Engineer: The target is the DUF7053 domain-containing protein from Tulosesus angulatus: MAILTSSRNFTYESHIKAPVQEVIAFLQDAPSLASQSPVFISIHIHPDTSTTEPYWHVITERVPIVGSIETSTRIRVRFLPTAEGVSCTVRASLGVRMQTDYVVEEKSEGESLLKESTTMKASVFLINFTYPIMRDAHKTIIDSIAARAVQSGGLKL

The starting minibinder is: ESEDDEEEEAFWRMEEALESSGGSSEADEIEVQISELKLLIAKLLRLVKSTKDPELKEKAKKAAYVRIRAYLSFMHKFEKYLAKLQQ

Folding the sequences together gives this model.
């Protein structure tokens, strides 16, 4: 039997110099979280799903080609707030699907540990090309949150 | 542009059709992915066509054709597998 779909798991964690509740609140603000992506362009609530929470959002992302020449793509993300962070369900083109869970642990007053766990499902023909791109982008998102936490204003909404 | 918006809407409609069709086959999913690859190729060709600076356009052609070759390779694999499922 041929199996078309393959799965990859990714985990990453970083210390965040901010109180745990501030990190959780930041993660649960979809525009704040999404804007940490280096390719982020825009986010809005999907109009066809606007009456049922948690809402699907449409996120537009850059696809760089060369120099200043780029195109864009859209993905759909449902953000489900949890007691410890946020659970994100992602639907992207070419049948790419992801489940990303962010969990925040308190290390001490003013210091948190942010953990990501992601499962990516994609065609066996695509997974080796798609997974490294996702991995690098997700590391950048968490590293951006860590860097932002020590800036003026920090993660406060 | 407006063509890119129309193509993104088409992607969403195809994905919704798969999700709502309960018990959709592996073959149906492959057909949607092939259709999406065709739209992505068309999008890249339009991006090159719309690039006016001759030097940048040549760079864009080279980069876009690398992606198009990859997408065509993926399509070929999908098409071969689809033919196998439909025997």
């Amino acid at each position: 039997m041929a199996i078309l779909t393959s799965s990859r798991n990714f985990t990453y964690e970083s210390h965040i110099k901010a109180p745990v509740q501030e990190v959780i609140a930041f993660l649960q603000d979809a525009p704040s979280l999404a804007s940490q992506s280096p390719v982020f362009i825009s986010i809005h609530i999907h109009p066809d799903t606007s009456t049922t929470e948690p809402y699907w959002h449409v996120i537009t992302e850059r696809v760089p080609i060369v120099g200043s020449i780029e195109t864009s793509t859209r993905i759909r993300v449902r953000f489900l707030p949890t007691a410890e962070g946020v659970s994100c369900t992602v639907r992207a083109s070419l049948g790419v699907r992801m489940q990303t869970d962010y969990v925040v642990e308190e290390k001490s007053e003013g210091e948190s540990l942010l953990k990501e766990s992601t499962t990516m499902k994609a065609s066996v023909f695509l997974i080796n090309f798609t997974y490294p791109i996702m991995r690098d982008a997700h590391k950048t998102i968490i590293d951006s949150i860590a860097a932002r936490a020590v800036q003026s204003g920090g993660l406060k909404l | 542009e407006s063509e890119d918006d129309e193509e993104e809407e088409a992607f969403w409609r195809m994905e919704e059709a798969l999700e709502s069709s309960g018990g959709s086959s592996e073959a149906d999913e492959i057909e949607v992915q092939i259709s999406e690859l065709k739209l992505l190729i068309a999008k890249l060709l339009r991006l090159v066509k719309s690039t006016k600076d001759p030097e940048l356009k040549e760079k864009a052609k080279k980069a876009a054709y690398v992606r198009i070759r990859a997408y065509l390779s993926f399509m070929h694999k999908f098409e071969k597998y689809l033919a196998k499922l439909q025997q």

Analyst: Every structure and binding effect here is a computer prediction, not a measurement.

Engineer: The first mutant has E26T and A60E. In helix 2, E26 grazes the target's A2 and L4, while A60 in helix 3 rests on its I69. What happens?

Analyst: It scores below the starting design, which remains the baseline. T26 meets the target's L4 and E60 its V66, but binder L47 loses target I69. A charged glutamate probably suits this hydrophobic patch poorly, though E26T may contribute.

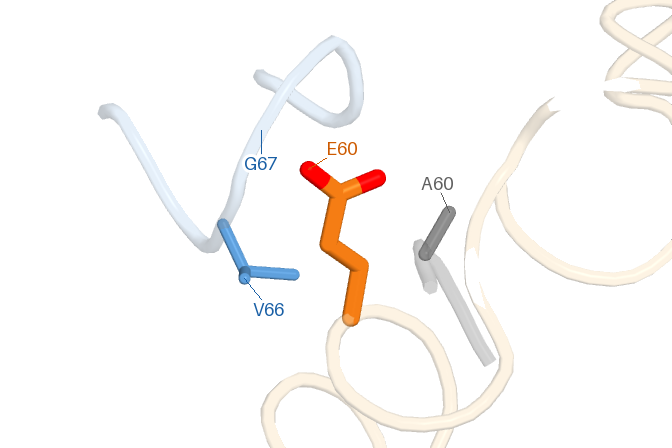
A60E near target V66 and G67, with the old binder overlaid on the new pose, the old side chain gray, the new one orange and target residues blue. Only one of the repeated predictions is pictured each time, with dashes for its possible hydrogen bonds; the description keeps to bonds found in a majority of the models.

Engineer: What about E36R, K43M and L44R in helix 2? E36 and K43 hydrogen-bond to the target backbone at L94 and S72, respectively, and L44 touches target I65.

Analyst: Predicted binding is greatly reduced, with no reliable placement on the target. Arginine cannot accept a hydrogen bond as glutamate can, methionine lacks lysine's donor, and R44 brings charge to a nonpolar contact. Any of these could be responsible.

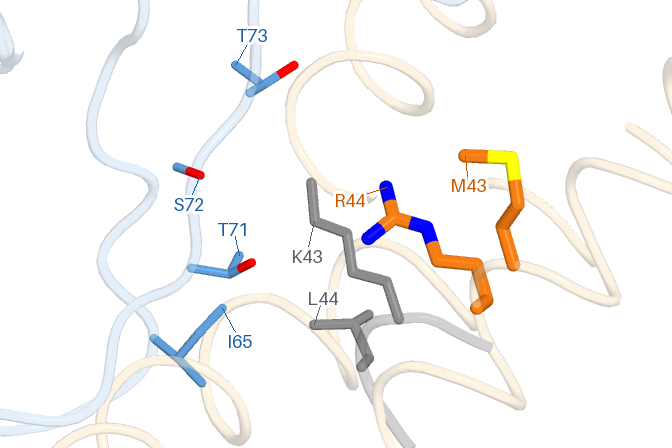
K43M and L44R overlaid on the baseline pose, near target I65, T71, S72 and T73.

Engineer: Next come E8D, E36Q and F74V. E8 in helix 1 hydrogen-bonds to target R74's backbone, E36 to L94's, and F74 in helix 3 lies against target L126 and F129.

Analyst: Predicted binding is essentially unchanged, so the baseline stays. D8 forms a salt bridge with target R74, and V74 touches target F125 and L126. Q36 keeps the backbone bond, suggesting that this position needs reach and hydrogen bonding more than charge.

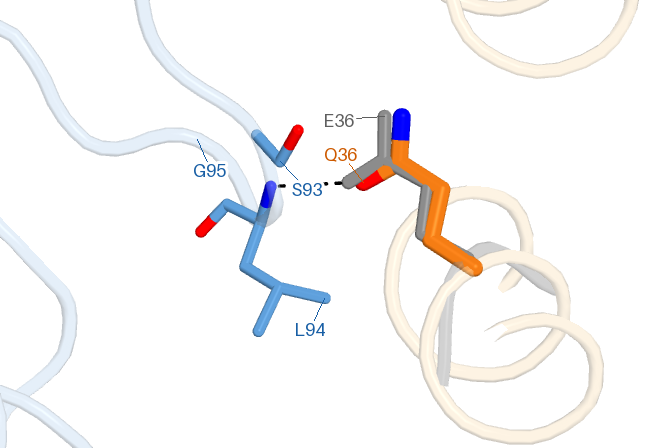
E36Q beside target S93, L94 and G95.

Engineer: And E15Y with F78V? E15 in helix 1 pairs with target R97, and F78 in helix 3 nestles against target S123, F125 and L126.

Analyst: The predicted effect is strongly negative, and the binding geometry becomes uncertain. Losing either the acid or the large ring could explain it.

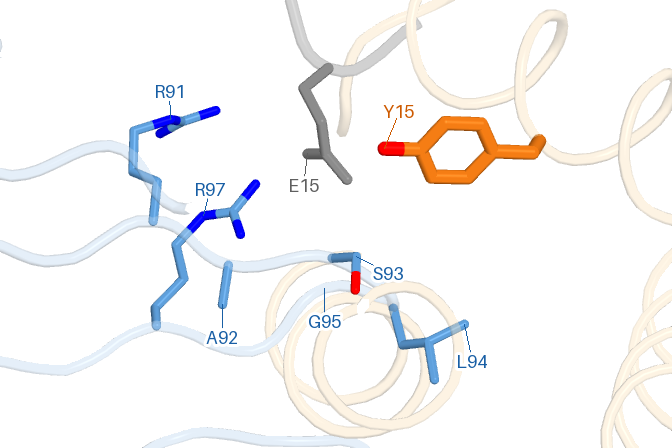
E15Y overlaid on the baseline pose, near target R91, S93, L94 and R97.

Engineer: Take E19V, E36D and R67N. E19 in helix 1 bridges to target R91, and E36 bonds to target L94. R67 in helix 3 touches the target's I65 and bonds to its P64 backbone.

Analyst: This scores far below the baseline, without a trustworthy docking position. Valine cannot form a salt bridge, and the shorter D36 and N67 may fall short of the target backbone.

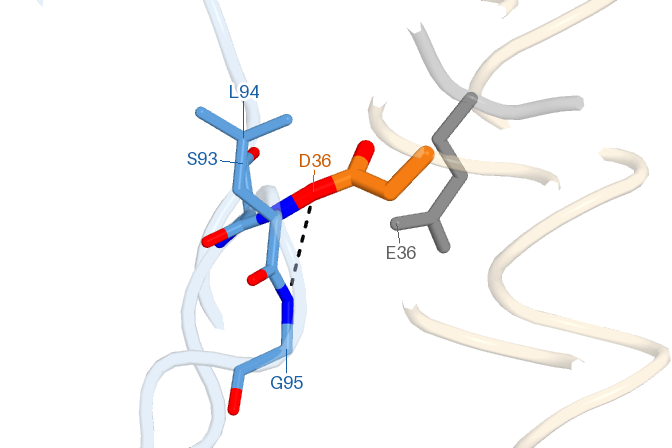
E36D beside target S93, L94 and G95.

Engineer: How about E8D, Q33R and A70L? E8 contacts target R74, Q33 in helix 2 leans on target L94, and A70 in helix 3 has no lasting partner.

Analyst: Predicted binding drops sharply, and no dependable complex emerges. E8D was tolerated in other company, so suspicion falls on the rest or the combination. Leucine might crowd a space suited to alanine.

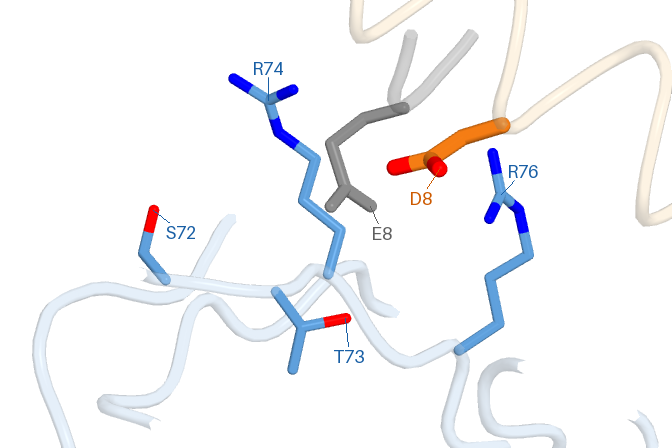
E8D near target S72, T73, R74 and R76.

Engineer: What do E26R and L47Y do? E26 brushes the target's N-terminus, and L47 in helix 2 sits against its I69.

Analyst: The predicted effect is heavily negative, leaving the binder's position unresolved. Tyrosine may be too bulky there, but the charge reversal at 26 cannot be excluded.

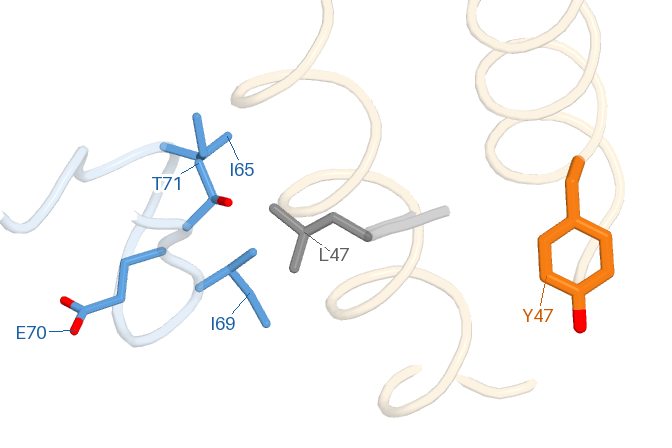
L47Y overlaid on the baseline pose, near target I65, I69, E70 and T71.

Engineer: Consider Q33H, R67L and Y81I. Q33 touches target L94, R67 holds target P64 and I65, and Y81 in helix 3 covers target L4 and F125.

Analyst: The mutant scores well below the baseline, and the binder shifts. H33 gains a hydrogen bond to target G95's backbone, but L67 only skims target L126 and I81 has no stable contact. The losses along helix 3 plausibly outweigh that gain.

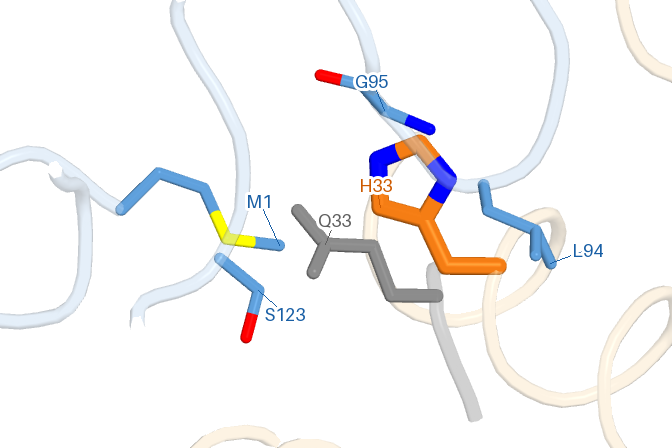
Q33H near target M1, L94, G95 and S123.

Engineer: Now V32L, K49A and K59A. V32 and K49 in helix 2 make no consistent target contact, while K59 in helix 3 touches target V66.

Analyst: Predicted binding is improved, and this becomes the baseline. A59 still meets target V66, while L32 and A49 remain off the interface. Elsewhere, binder E8 gains a salt bridge to target R74, W12 packs against that arginine, and Q33 bonds to target L94's backbone. Alanine may stabilize the helices, but the local contacts don't explain the gain.

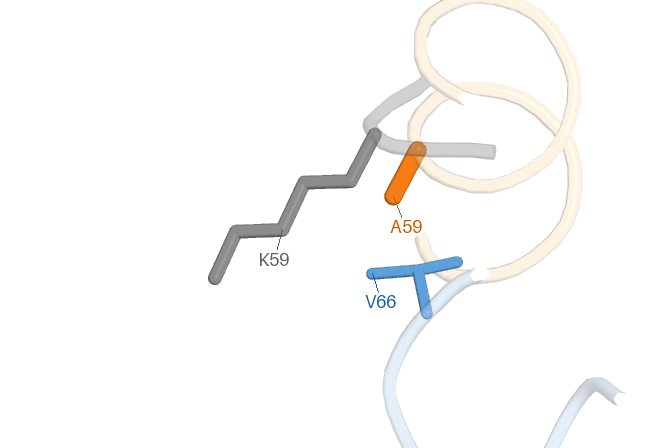
K59A beside target V66.

Engineer: From there, what about W12Q, E19W and K77W? W12 in helix 1 spans target V58, R74 and R76. E19 pairs with target R91 and R97, and K77 in helix 3 touches target F125.

Analyst: Predicted binding is much reduced, and the binder repositions. Q12 retains only target R74. W19 spreads over the target's H46, W56, R76 and R91, and W77 adds its L4, but binder E8 and E9 lose their salt bridges to target R74. The new packing apparently cannot replace the original ring and charge pairs.

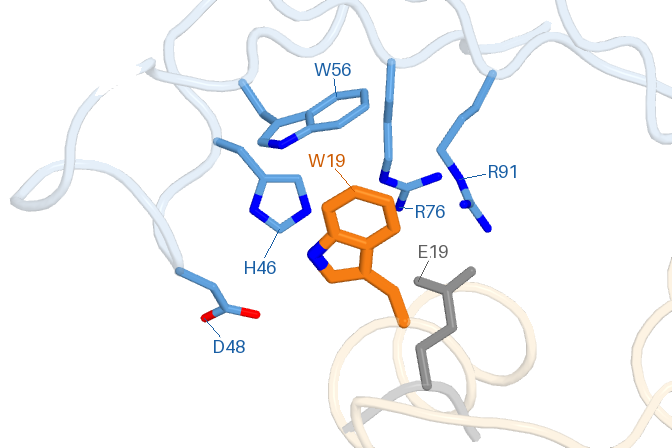
E19W near target H46, D48, W56, R76 and R91, with the old binder overlaid on the new pose.

Engineer: And E16D with Q33R? E16 in helix 1 now pairs with target R76, and Q33 bonds to target L94's backbone.

Analyst: The predicted effect is positive, so both changes join the baseline. D16 bridges target R76 and R91, and binder E9 gains a hydrogen bond to target H46, although E15 loses target R91. R33 lies along the target's L94 and G95, despite its positively charged R97 nearby. Better charge pairing or broader packing could be responsible. Evidently Q33R need not be harmful, despite its earlier showing alongside E8D and A70L.

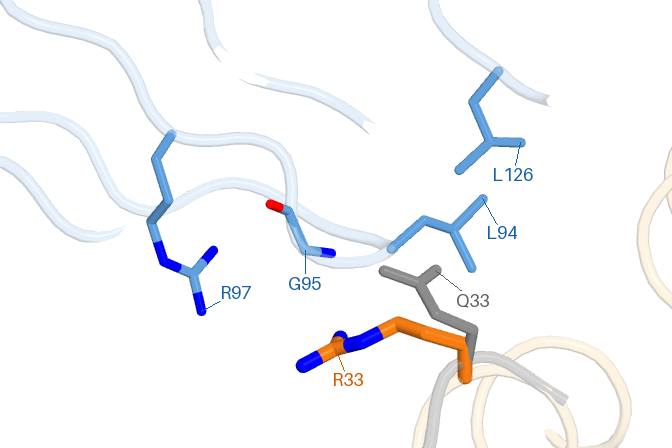
Q33R near target L94, G95, R97 and L126.

Engineer: What follows from E15D and A60V? E15 now bridges target R76 and R97, and A60 touches target I69.

Analyst: This scores below the new baseline. D15 trades target R76 for R91, and V60 adds target V66, but binder E9 and W12 both lose target H46. The shorter acid may pull helix 1 out of place.

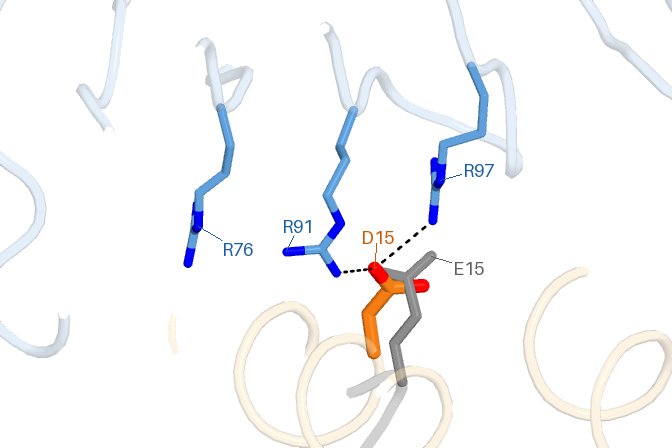
E15D among target R76, R91 and R97.

Engineer: Then S25T and L37A? S25, in a loop, has no regular partner, and L37 in helix 2 presses on target L94.

Analyst: Predicted binding falls steeply, with no credible binding arrangement. Trimming leucine probably leaves a gap at target L94, though the loop change could also matter.

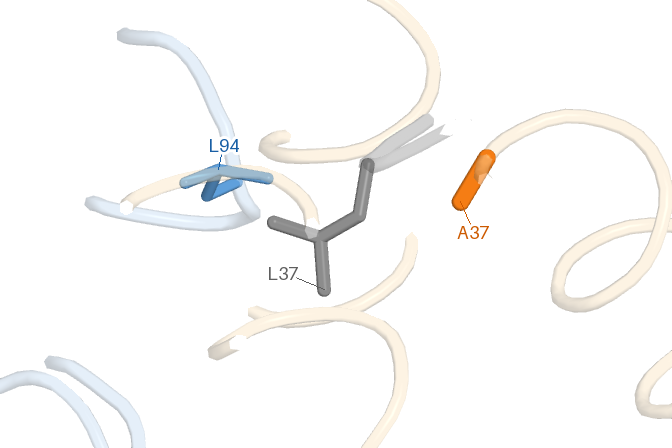
L37A overlaid on the baseline pose, beside target L94.

Engineer: Suppose E15D comes with S20A. E15 holds target R76 and R97, while S20 in helix 1 makes no persistent contact.

Analyst: The predicted effect is negative. A20 stays clear of the target, D15 again switches to target R91, and binder E9 and W12 again lose target H46. That repetition points toward E15D.

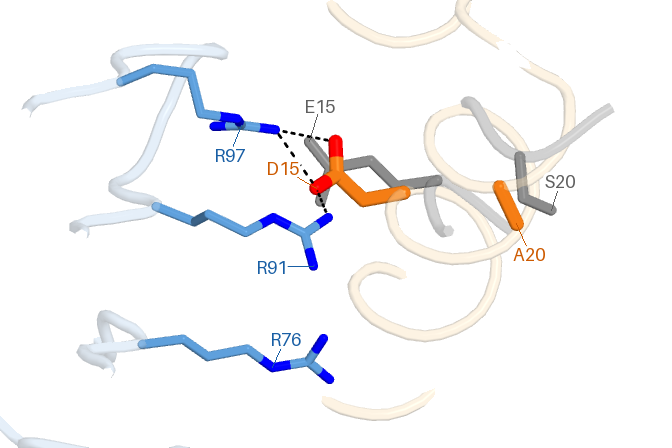
E15D and S20A, with target R76, R91 and R97.

Engineer: What about E15D, S24A and A60V? E15 has those same arginine partners, loop residue S24 has none, and A60 meets target I69.

Analyst: Predicted binding is reduced. V60 again adds target V66 and A24 finds no steady partner, while the arginine swap and loss of target H46 recur. E15D never appears alone, but the pattern suggests that glutamate's length matters here.

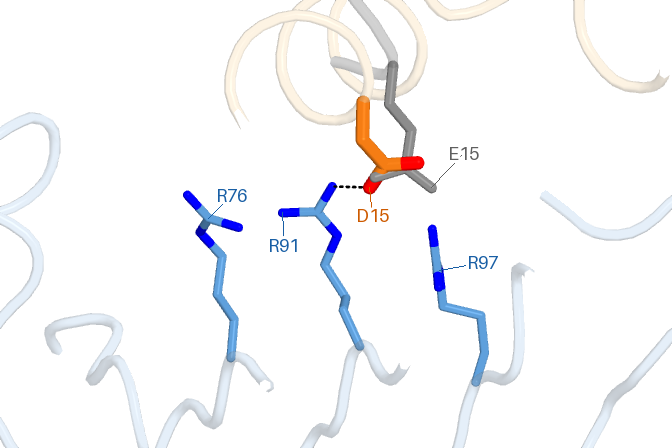
E15D near target R76, R91 and R97.

Engineer: Take D16E, E36D and F78L. D16 pairs with target R76 and R91, E36 contacts target S93 and L94, and F78 lies on target S123, F125 and L126.

Analyst: It scores far below the baseline and has no well-defined placement. Earlier baselines docked with E16, so lost reach at 36 or the missing ring at 78 seems more likely. Each echoes an earlier mutant, though neither is isolated.

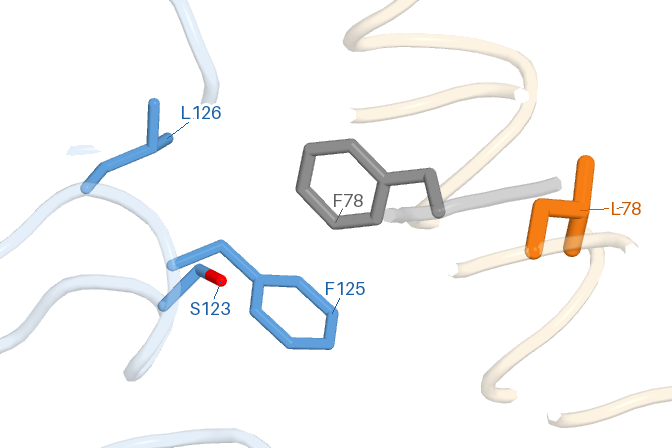
F78L overlaid on the baseline pose, near target S123, F125 and L126.

Engineer: And D16E, R33S and K43Q? D16 bridges target R76 and R91, R33 covers target L94 and G95, and K43 bonds to target S72's backbone.

Analyst: The predicted effect is severely negative, and the docking is unreliable. Serine offers little packing surface, and glutamine may not reproduce lysine's bond. Reverting position 16 may add to the loss.

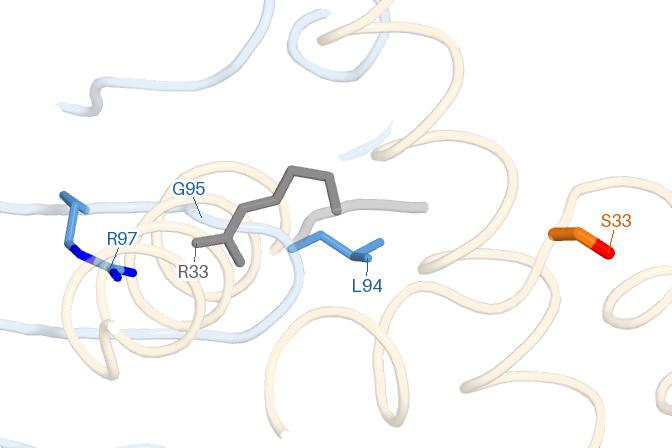
R33S overlaid on the baseline pose, near target L94, G95 and R97.

Engineer: Which design comes out best?

Analyst: The one carrying E16D, V32L, Q33R, K49A and K59A. It scores far above the start, with a confidently predicted interface: ESEDDEEEEAFWRMEDALESSGGSSEADEIELRISELKLLIAKLLRLVASTKDPELKEAAKKAAYVRIRAYLSFMHKFEKYLAKLQQ

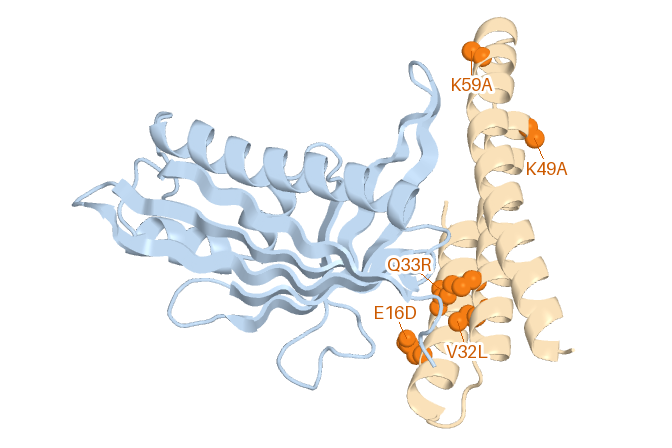
The final complex, with the target pale blue, the binder pale orange and side chains that differ from the start as orange spheres.

Engineer: So what does this target want from a binder?

Analyst: The predictions favor an acidic helix 1, with D5, E8, E9, E15, D16 and E19 facing the target's R74, R76, R91 and R97, and a broad ring at W12 among them. In helix 2, they favor R33, L37 and L40 around target L94, with E36 and K43 long enough to hydrogen-bond to the target backbone. Binder L47, L56, A59, A60 and A63 provide nonpolar cover for the target's I65, V66 and I69. Aromatic F78 and Y81 meet the patch around target F125, while position 74 seems more forgiving.

Since the changes all came in groups, the cautions are inferences. The predictions disfavor shortening E15 or E36, shrinking L37 or K43, removing the rings at 12, 78 or 81, and putting charge or extra bulk at 60. New contacts appear to be of little use when they displace those along helix 1.